Engineer: The target is D,D-heptose 1,7-bisphosphate phosphatase from Gammaproteobacteria, and the site is a strand with its flanking helices and loops. The binder is a 67-residue minibinder.

The target sequence: MASGKLVVLDRTGVLQPPAEHSLAWVADALARLSNAGFTLVVASNEPGISTGDLDLDELEGFHTRLSELVENRGGTVAGFFYCPHTDAEQCHCRKPKTGLIDAIELEFATPANDMVLLTDQRCDLLLAEATGATALVVLTDQGHNTQVNYQGADLTTCANLAAAAEYLLAHY

The starting binder: MSAYYRRVVRVEIRLKRGGMIVARTTTRDGRTRRDAFPILPDADAEAEARRYAARFPGAEVTIRRER

Backbone model:
């Protein structure tokens, strides 16, 4: 179990609200964690930036909109770390390579084994194995597929982001 | 939406070894946020840093290369 209150969140399957909820619902969960003393950092693979399929202004606009909603609730998103590369570009940052986690360790002076990686994707489980971080899986988006296909240690799973926030508040 | 960009008064950009750009923004009320992204080895890191900084027209900008 991680001893620190640093949570590293994936973006797409974690921070995109399910159809019955809004971005405000996401911000509510993040603000609850932030107001309880968690440091929240988003770390995402964004290969669309390199391919041109994702507009960088749209990604940065999403980062800012989420930050504003969380700030309006008294919280803070401490940072947004992303890798713009495809697999073919063979960088050191595209998860499950450790470059984004290494940067977060330095910026927040927190070793990876004190982090929780909150994710719906296998690449973050492999990243947790490589770095010693604790993985927490949400079953939204790819989370069910990730759970079914993962052959590693026991997984801690939560139904969605709000449930993951409740879990973190209860166990940290 | 544009409120965040106007609230930022300082942008401190560090060009780290290995191609990572880390930008620390500070708002008028003292809140900080860190945005970080690596660049491709052949990309112009300073140009990318200046593109990022241009989003904050009223901010004091520093760009430092870390050795």
């Amino acid at each position: 179990m991680a001893s620190g209150k640093l949570v590293v969140l994936d973006r797409t399957g974690v921070l995109q609200p399910p159809a019955e909820h809004s971005l405000a619902w996401v911000a509510d969960a993040l603000a609850r964690l932030s107001n309880a003393g968690f440091t929240l950092v988003v770390a995402s693979n964004e290969p669309g930036i390199s391919t041109g399929d994702l507009d960088l202004d749209e990604l940065e606009g999403f980062h800012t909109r989420l930050s504003e909603l969380v700030e309006n609730r008294g919280g803070t998103v401490a940072g947004f770390f992303y890798c713009p590369h495809t697999d073919a570009e063979q960088c050191h940052c595209r998860k499950p390579k450790t470059g984004l986690i290494d940067a977060i360790e330095l910026e927040f002076a927190t070793p990876a084994n004190d982090m929780v990686l909150l994710t719906d994707q296998r690449c973050d489980l492999l990243l947790a194995e490589a770095t010693g971080a604790t993985a927490l899986v949400v079953l939204t988006d790819q989370g069910h597929n990730t759970q079914v296909n993962y052959q590693g240690a026991d997984l801690t799973t939560c139904a969605n982001l709000a449930a993951a926030a409740e879990y973190l508040l209860a166990h940290y | 939406m544009s409120a965040y960009y106007r609230r930022v008064v300082r942008v401190e950009i560090r060009l780290k070894r290995g191609g990572m750009i880390v930008a620390r923004t500070t708002t008028r009320d003292g809140r900080t946020r860190r945005d970080a992204f690596p660049i491709l080895p052949d990309a112009d890191a300073e140009a990318e840093a200046r593109r990022y900084a241009a989003r904050f027209p009223g901010a004091e900008v520093t760009i430092r290369r870390e050795r």

How do they fit together?

Analyst: Every structure here is a computed model, and every outcome is a prediction drawn from those models rather than a measurement. The binder's third strand pairs with the target, Arg34 and Ala36 making backbone hydrogen bonds along target Ala78, Phe80 and Tyr82. On either side, basic binder residues meet acidic ones on the target's helices.

Engineer: What does aspartate 35 to asparagine do in that third strand?

Analyst: It is predicted to stabilize the complex greatly, and this design becomes the current lead. The aspartate only grazes target Phe80, while the asparagine grazes both Phe80 and Glu60. Elsewhere, binder Tyr5, Arg31 and Arg33 gain polar contacts with target Glu60, Glu71 and the His63 backbone, respectively, and binder Arg55 stops packing against Glu60. Removing a charge near an acidic helix may help in this particular setting, but such light contacts at position 35 hardly explain the size of the gain.

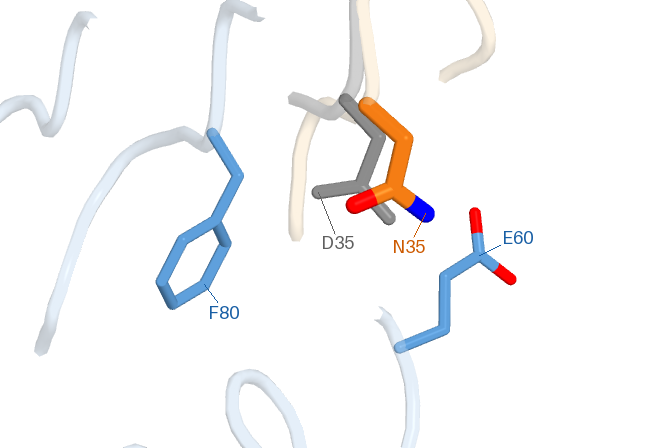
Aspartate 35 to asparagine, with the old side chain gray, the new one orange, and target Glu60 and Phe80 blue. In every panel, a dashed line is a polar contact in that particular model; the text counts only contacts that most of the models share.

Engineer: And aspartate 42 to threonine, in a binder loop?

Analyst: That mutation is predicted to destabilize the complex severely, so it is dropped. Neither residue has a steady contact with the target. Nearby binder Leu40 loses its packing against target Glu89, but the cause of so large a loss is unclear.

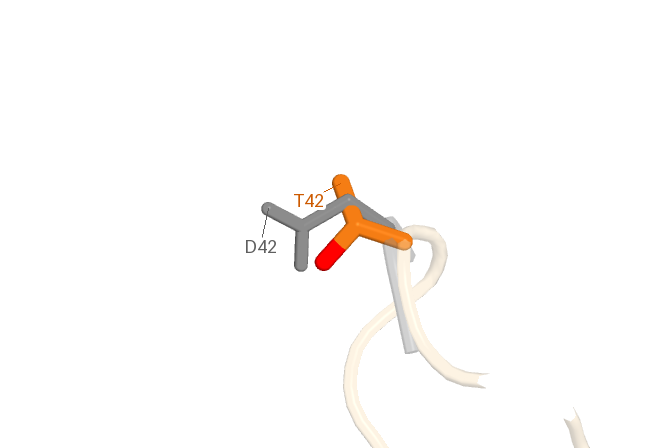
Aspartate 42 to threonine, with no target residue close enough to draw.

Engineer: How does methionine 20 to leucine fare, in the second strand?

Analyst: It probably destabilizes the modeled complex, and methionine stays. Both side chains rest against target Ala103, so the contacts offer no clear reason.

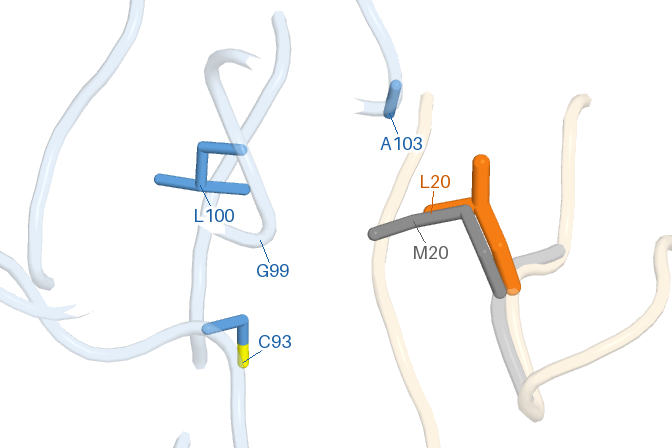
Methionine 20 to leucine, beside target Cys93, Gly99, Leu100 and Ala103.

Engineer: What about arginine 34 to asparagine, in the pairing strand?

Analyst: A large destabilization is predicted, and the current lead stands. Arginine packs against target Glu107 and Phe108 and forms a salt bridge with Glu107. The short asparagine gives up those contacts, although it keeps the backbone pairing with target Phe80 and adds bonds to Ala78. The lost reach may matter in this design, but that does not establish that the position needs a salt bridge.

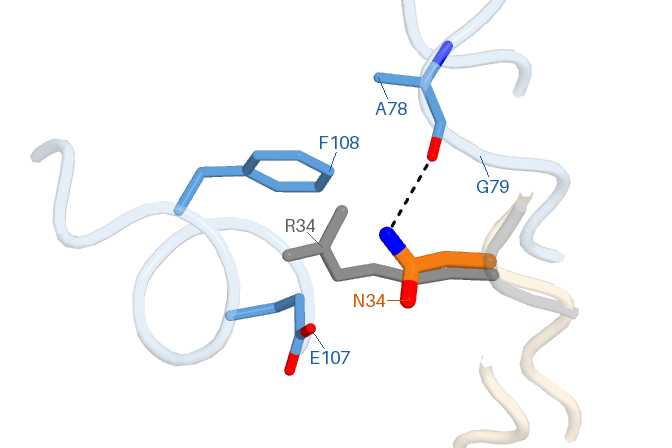
Arginine 34 to asparagine, with target Ala78, Gly79, Glu107 and Phe108.

Engineer: What happens with tyrosine 4 to tryptophan, in the binder's N-terminal loop?

Analyst: The complex is predicted to be much more stable, making this the current lead, with Asn35 carried along. Tyrosine lies against target Thr64. Tryptophan spreads across Glu60, Gly61 and Thr64 and hydrogen-bonds to the target's Asp57 backbone. Glycine leaves an open patch on a helix, which the broad indole ring plausibly covers. Other contacts shift too: binder Arg33 gains a salt bridge with target Glu71, and binder Tyr5 loses its hydrogen bond to Glu60.

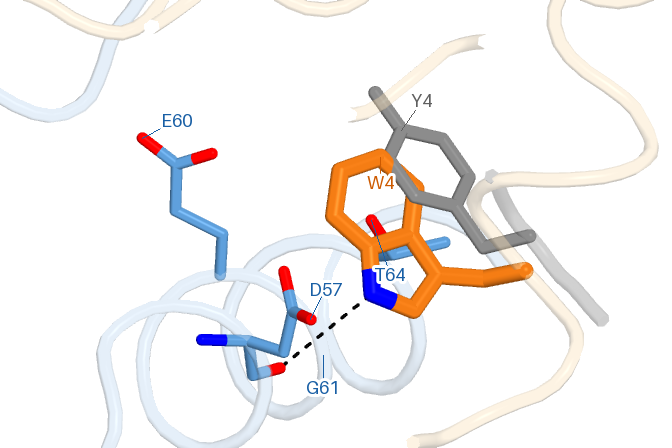
Tyrosine 4 to tryptophan, with the old binder laid onto the new pose beside target Asp57, Glu60, Gly61 and Thr64.

Engineer: And arginine 33 to valine, in the third strand?

Analyst: This is predicted to stabilize the complex, so Val33 joins Trp4 and Asn35 in the current lead. Arginine lies against target Ser67 and forms salt bridges with Glu68 and Glu71, whereas valine packs against Thr64 and Phe80. Binder Asn35 also gains packing with target Tyr82, and binder Pro38 with target Cys91. Valine suits strands, and its compact nonpolar contact may be worth more here than flexible charge pairs.

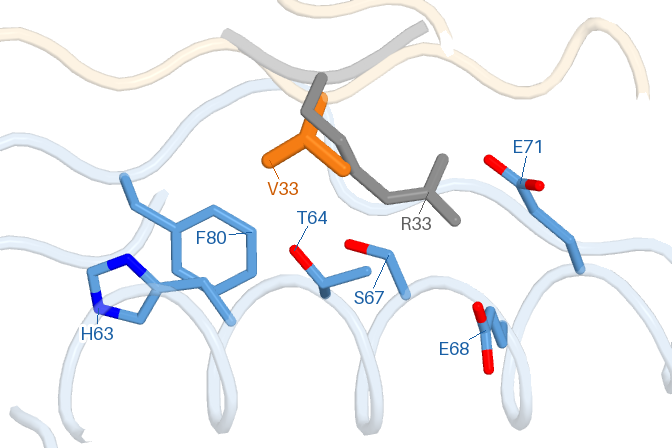
Arginine 33 to valine, among target His63, Thr64, Ser67, Glu68, Glu71 and Phe80.

Engineer: Next door, what does arginine 34 to lysine do?

Analyst: Predicted stability is about the same, and arginine is retained. Lysine preserves the salt bridge to target Glu107 and the backbone pairing with Phe80. It trades contacts with target Phe108 and Ala78 for packing against Gly79, apparently an even exchange.

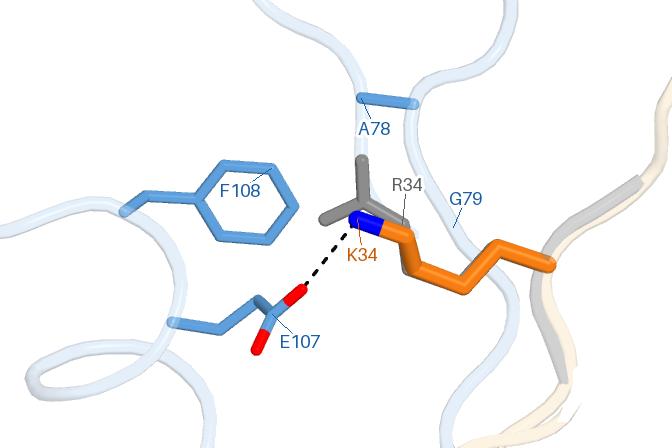
Arginine 34 to lysine, with target Ala78, Gly79, Glu107 and Phe108.

Engineer: How about isoleucine 39 to leucine, in the loop after that strand?

Analyst: No real change is predicted, so the current lead holds. Either isomer only brushes target His85. Binder Pro38 loses its packing against that histidine, at no evident cost.

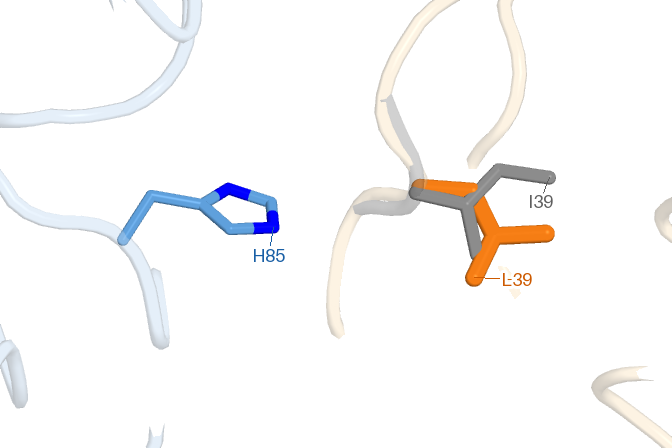
Isoleucine 39 to leucine, near target His85.

Engineer: What comes of arginine 7 to asparagine, in the N-terminal loop?

Analyst: The mutation is predicted to be neutral and is not kept. Arginine forms a salt bridge with target Glu68, while asparagine finds no lasting partner. That bridge may contribute little, as is common when water competes for both charges.

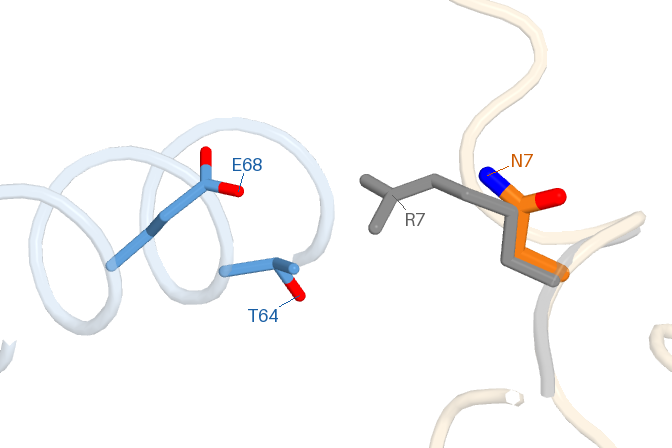
Arginine 7 to asparagine, near target Thr64 and Glu68.

Engineer: And arginine 34 to methionine?

Analyst: It leaves the modeled complex about as stable as the current lead, which stays. The salt bridge to target Glu107 disappears, but methionine packs against Gly79, Phe81 and Glu107, and its backbone still pairs with Phe80. A positive charge seems dispensable here.

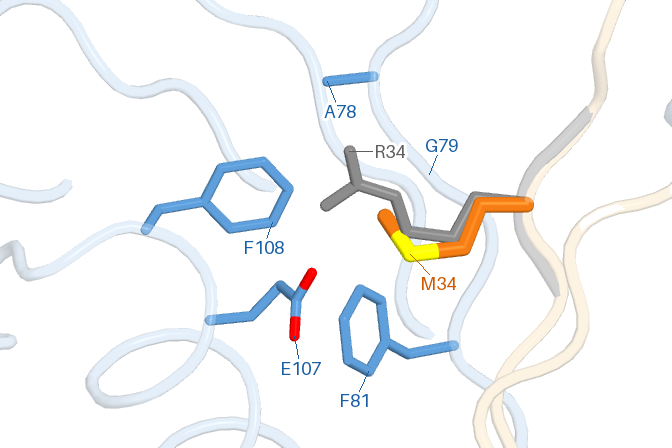
Arginine 34 to methionine, with target Ala78, Gly79, Phe81, Glu107 and Phe108.

Engineer: What if the charge is reversed, with arginine 34 to aspartate?

Analyst: That is predicted neither to stabilize nor to destabilize the complex appreciably, and it is not adopted. Aspartate loses arginine's packing and salt bridge and puts a like charge near target Glu107, yet the backbone bond to Phe80 persists. That pairing may matter more than the side chain. However, asparagine keeps it too and fares badly in the design without Trp4 and Val33. The surrounding sequence may be responsible, but the contacts do not settle it.

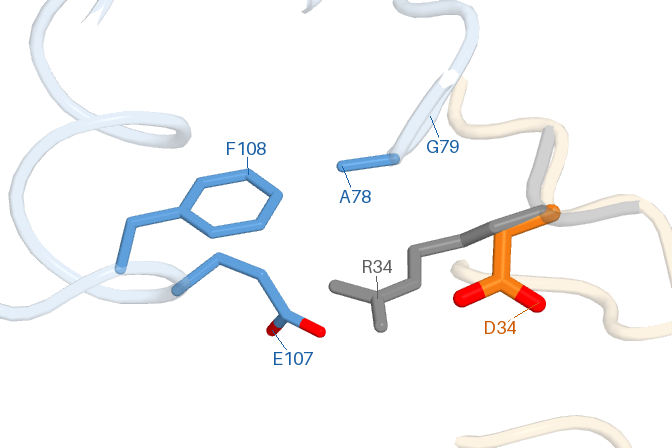
Arginine 34 to aspartate, with target Ala78, Gly79, Glu107 and Phe108.

Engineer: How does arginine 7 to leucine compare with the current lead?

Analyst: The two are level in predicted stability, so arginine remains. Leucine gives up the bridge to target Glu68 and makes no steady contact of its own. Elsewhere, binder Met1 settles against target Glu58, while binder Pro38 leaves target Cys91.

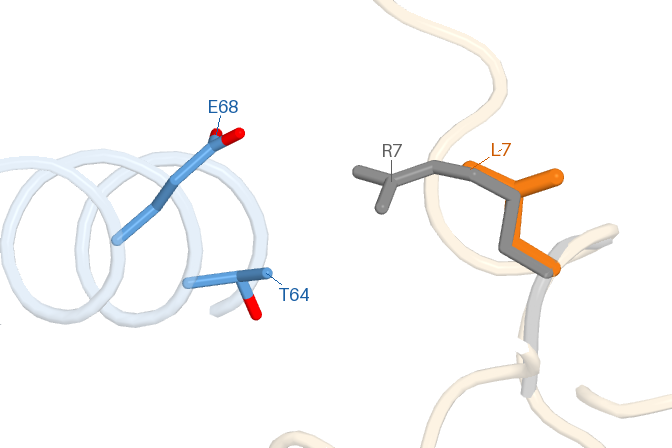
Arginine 7 to leucine, near target Thr64 and Glu68.

Engineer: What does asparagine 35 to glutamine do?

Analyst: Predicted stability hardly moves, and asparagine stays. Both amides hydrogen-bond to target His63 and lie against Glu60. The longer glutamine packs against His63 in place of Tyr82, suggesting room for either length.

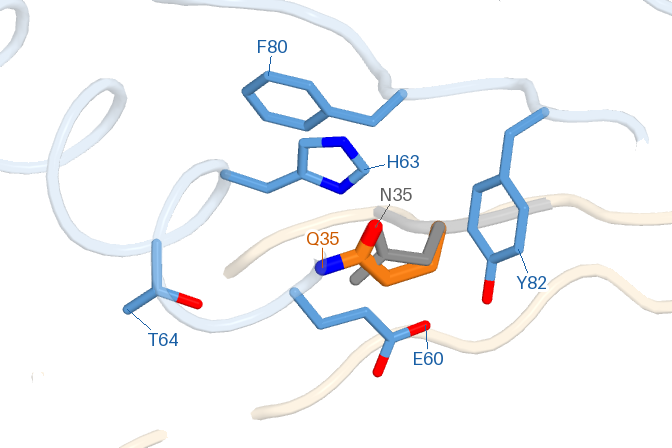
Asparagine 35 to glutamine, among target Glu60, His63, Thr64, Phe80 and Tyr82.

Engineer: And proline 38 to glycine, at the end of the third strand?

Analyst: The prediction is essentially unchanged stability, so proline is kept. Its ring nestles against target Cys83, Pro84, His85, Cys91 and Cys93. Glycine loses that packing but makes a backbone hydrogen bond with target Tyr82, and unlike proline it has an amide hydrogen to donate. Binder Met20, Leu40 and Pro41 gain packing with target Leu100, Cys91 and His92, respectively, though binder Asn35 leaves Tyr82. These changes may cancel out.

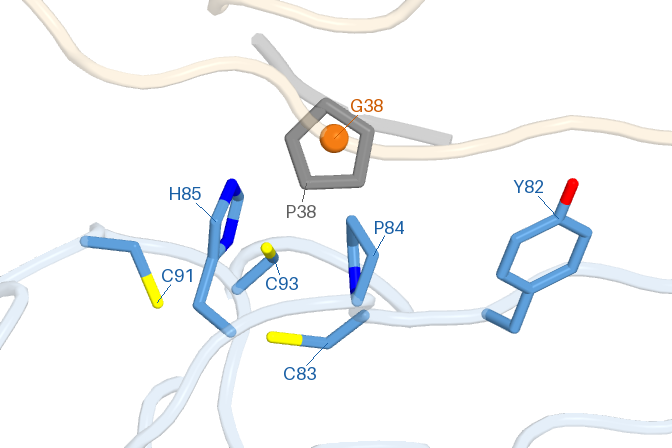
Proline 38 to glycine, with target Tyr82, Cys83, Pro84, His85, Cys91 and Cys93.

Engineer: What about arginine 34 to leucine?

Analyst: This design is predicted to match the current lead in stability and does not replace it. Leucine exchanges the contacts with target Ala78, Glu107 and Phe108 for packing against Gly79 and Phe81. Once again, the backbone pairing with Phe80 survives.

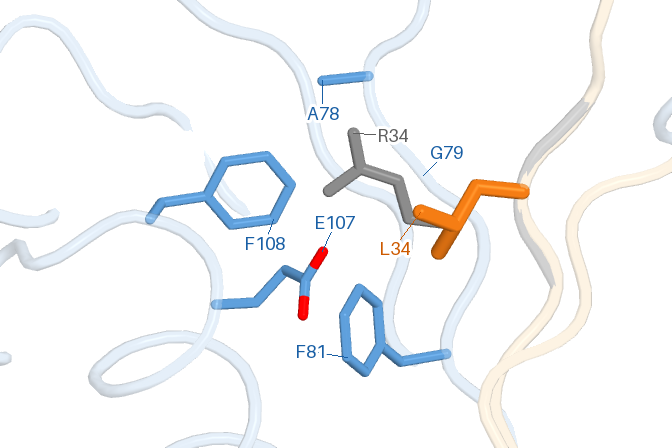
Arginine 34 to leucine, with target Ala78, Gly79, Phe81, Glu107 and Phe108.

Engineer: In the second strand, how does valine 22 to tyrosine turn out?

Analyst: It has no clear effect on predicted stability and is set aside. Valine scarcely reaches target Glu107, while tyrosine packs against both Glu107 and Phe81. Meanwhile, binder Lys16 loses its salt bridge to Glu107, and binder Arg34 loses its packing there and its bond to target Ala78. The ring may displace as much as it adds.

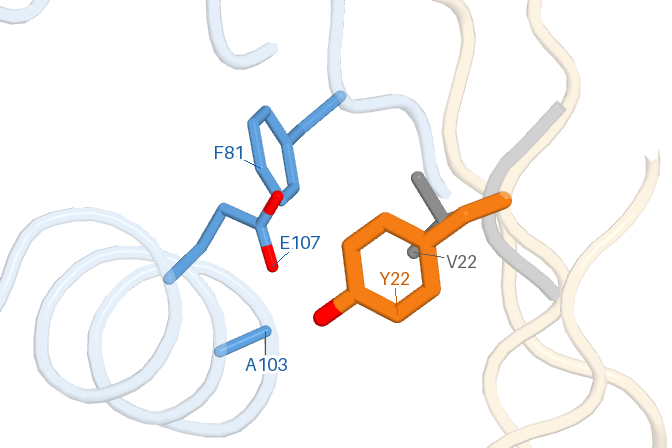
Valine 22 to tyrosine, beside target Phe81, Ala103 and Glu107.

Engineer: And glycine 18 to asparagine, in the loop before that strand?

Analyst: The modeled complex is about equally stable, so glycine stays. A faint contact with target His92 gives way to faint ones with Ala103 and Leu106, suggesting a position on the fringe of the interface.

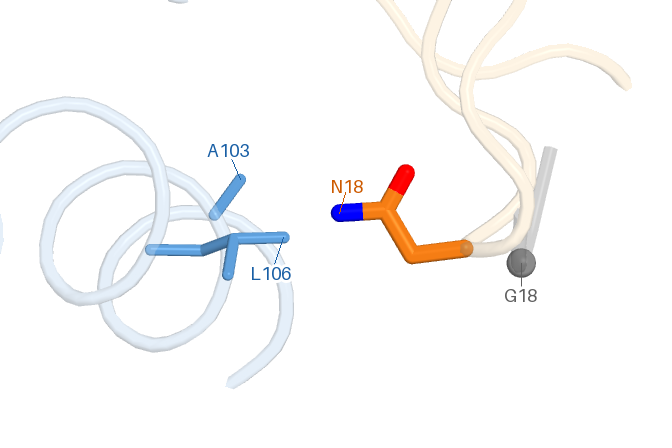
Glycine 18 to asparagine, near target Ala103 and Leu106.

Engineer: What happens with arginine 7 to lysine?

Analyst: Stability is predicted to hold steady, and the mutation is left out. Despite its charge, lysine does not maintain arginine's bridge to target Glu68. Together with asparagine and leucine, it suggests that this bridge is optional.

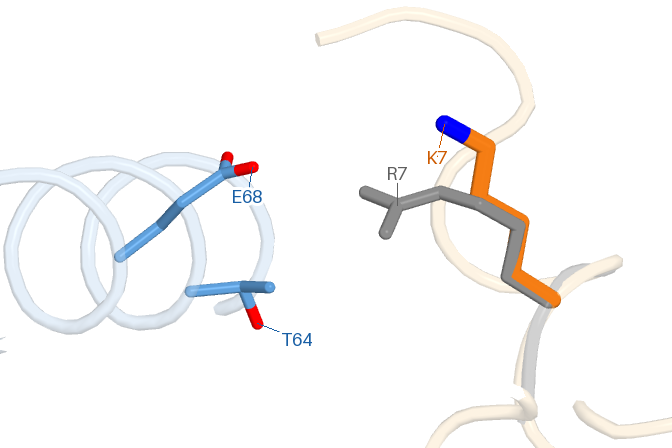
Arginine 7 to lysine, near target Thr64 and Glu68.

Engineer: And asparagine 35 to aspartate, restoring the starting residue?

Analyst: The reversal is predicted to leave stability about the same, and the current lead keeps asparagine. Aspartate brings a like charge close to target Glu60, but retains the packing against Glu60 and Tyr82 and the hydrogen bond to His63. The starting aspartate lacks those contacts, so asparagine's early advantage may depend on the surrounding design.

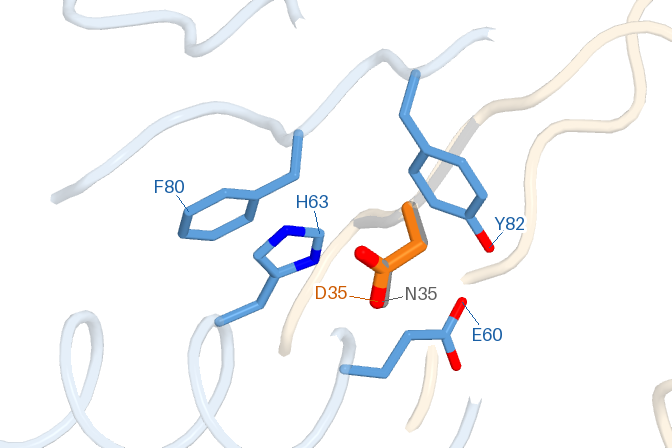
Asparagine 35 to aspartate, among target Glu60, His63, Phe80 and Tyr82.

Engineer: Which design is best overall?

Analyst: The one combining tyrosine 4 to tryptophan, arginine 33 to valine and aspartate 35 to asparagine. Its complex is predicted to be far more stable than the starting one, and its interface is modeled with confidence.

Its sequence: MSAWYRRVVRVEIRLKRGGMIVARTTTRDGRTVRNAFPILPDADAEAEARRYAARFPGAEVTIRRER

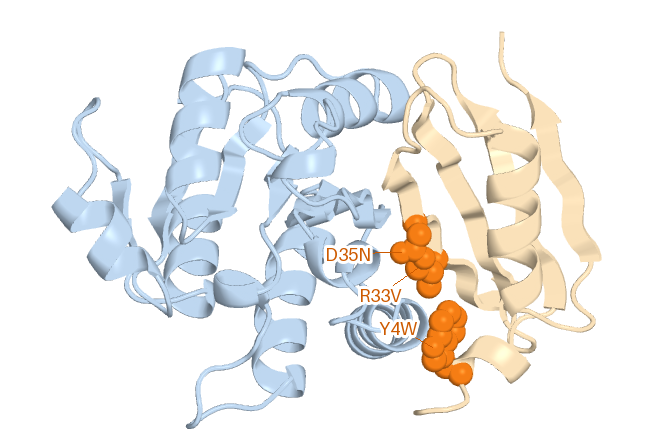
The whole final complex, with the target pale blue, the binder pale orange, and side chains that differ from the start as orange spheres.

Engineer: So what does this target want from a binder?

Analyst: The predictions favor a paired strand, with the backbone of binder positions 34 and 36 bonded to target Phe80 and Tyr82. They favor a broad aromatic at position 4, over the target helix around Gly61, and a compact nonpolar residue at 33, against target Thr64 and Phe80. At 35, a polar side chain that bonds to target His63 fits, with asparagine the safest choice across the designs compared.

Binder Arg14, Lys16, Arg31 and Arg55 meet the target's acidic residues, though no mutation tests their worth. Individual salt bridges can be expendable: those from positions 7 and 34 can each leave the best design at little predicted cost. Position 38 accepts either proline's packing or glycine's backbone bond.

The predictions argue against threonine at 42, asparagine at 34 and probably leucine at 20, each seen only in an earlier design. Since a mutation's effect can shift with its neighbors, each is best judged in the design that will carry it.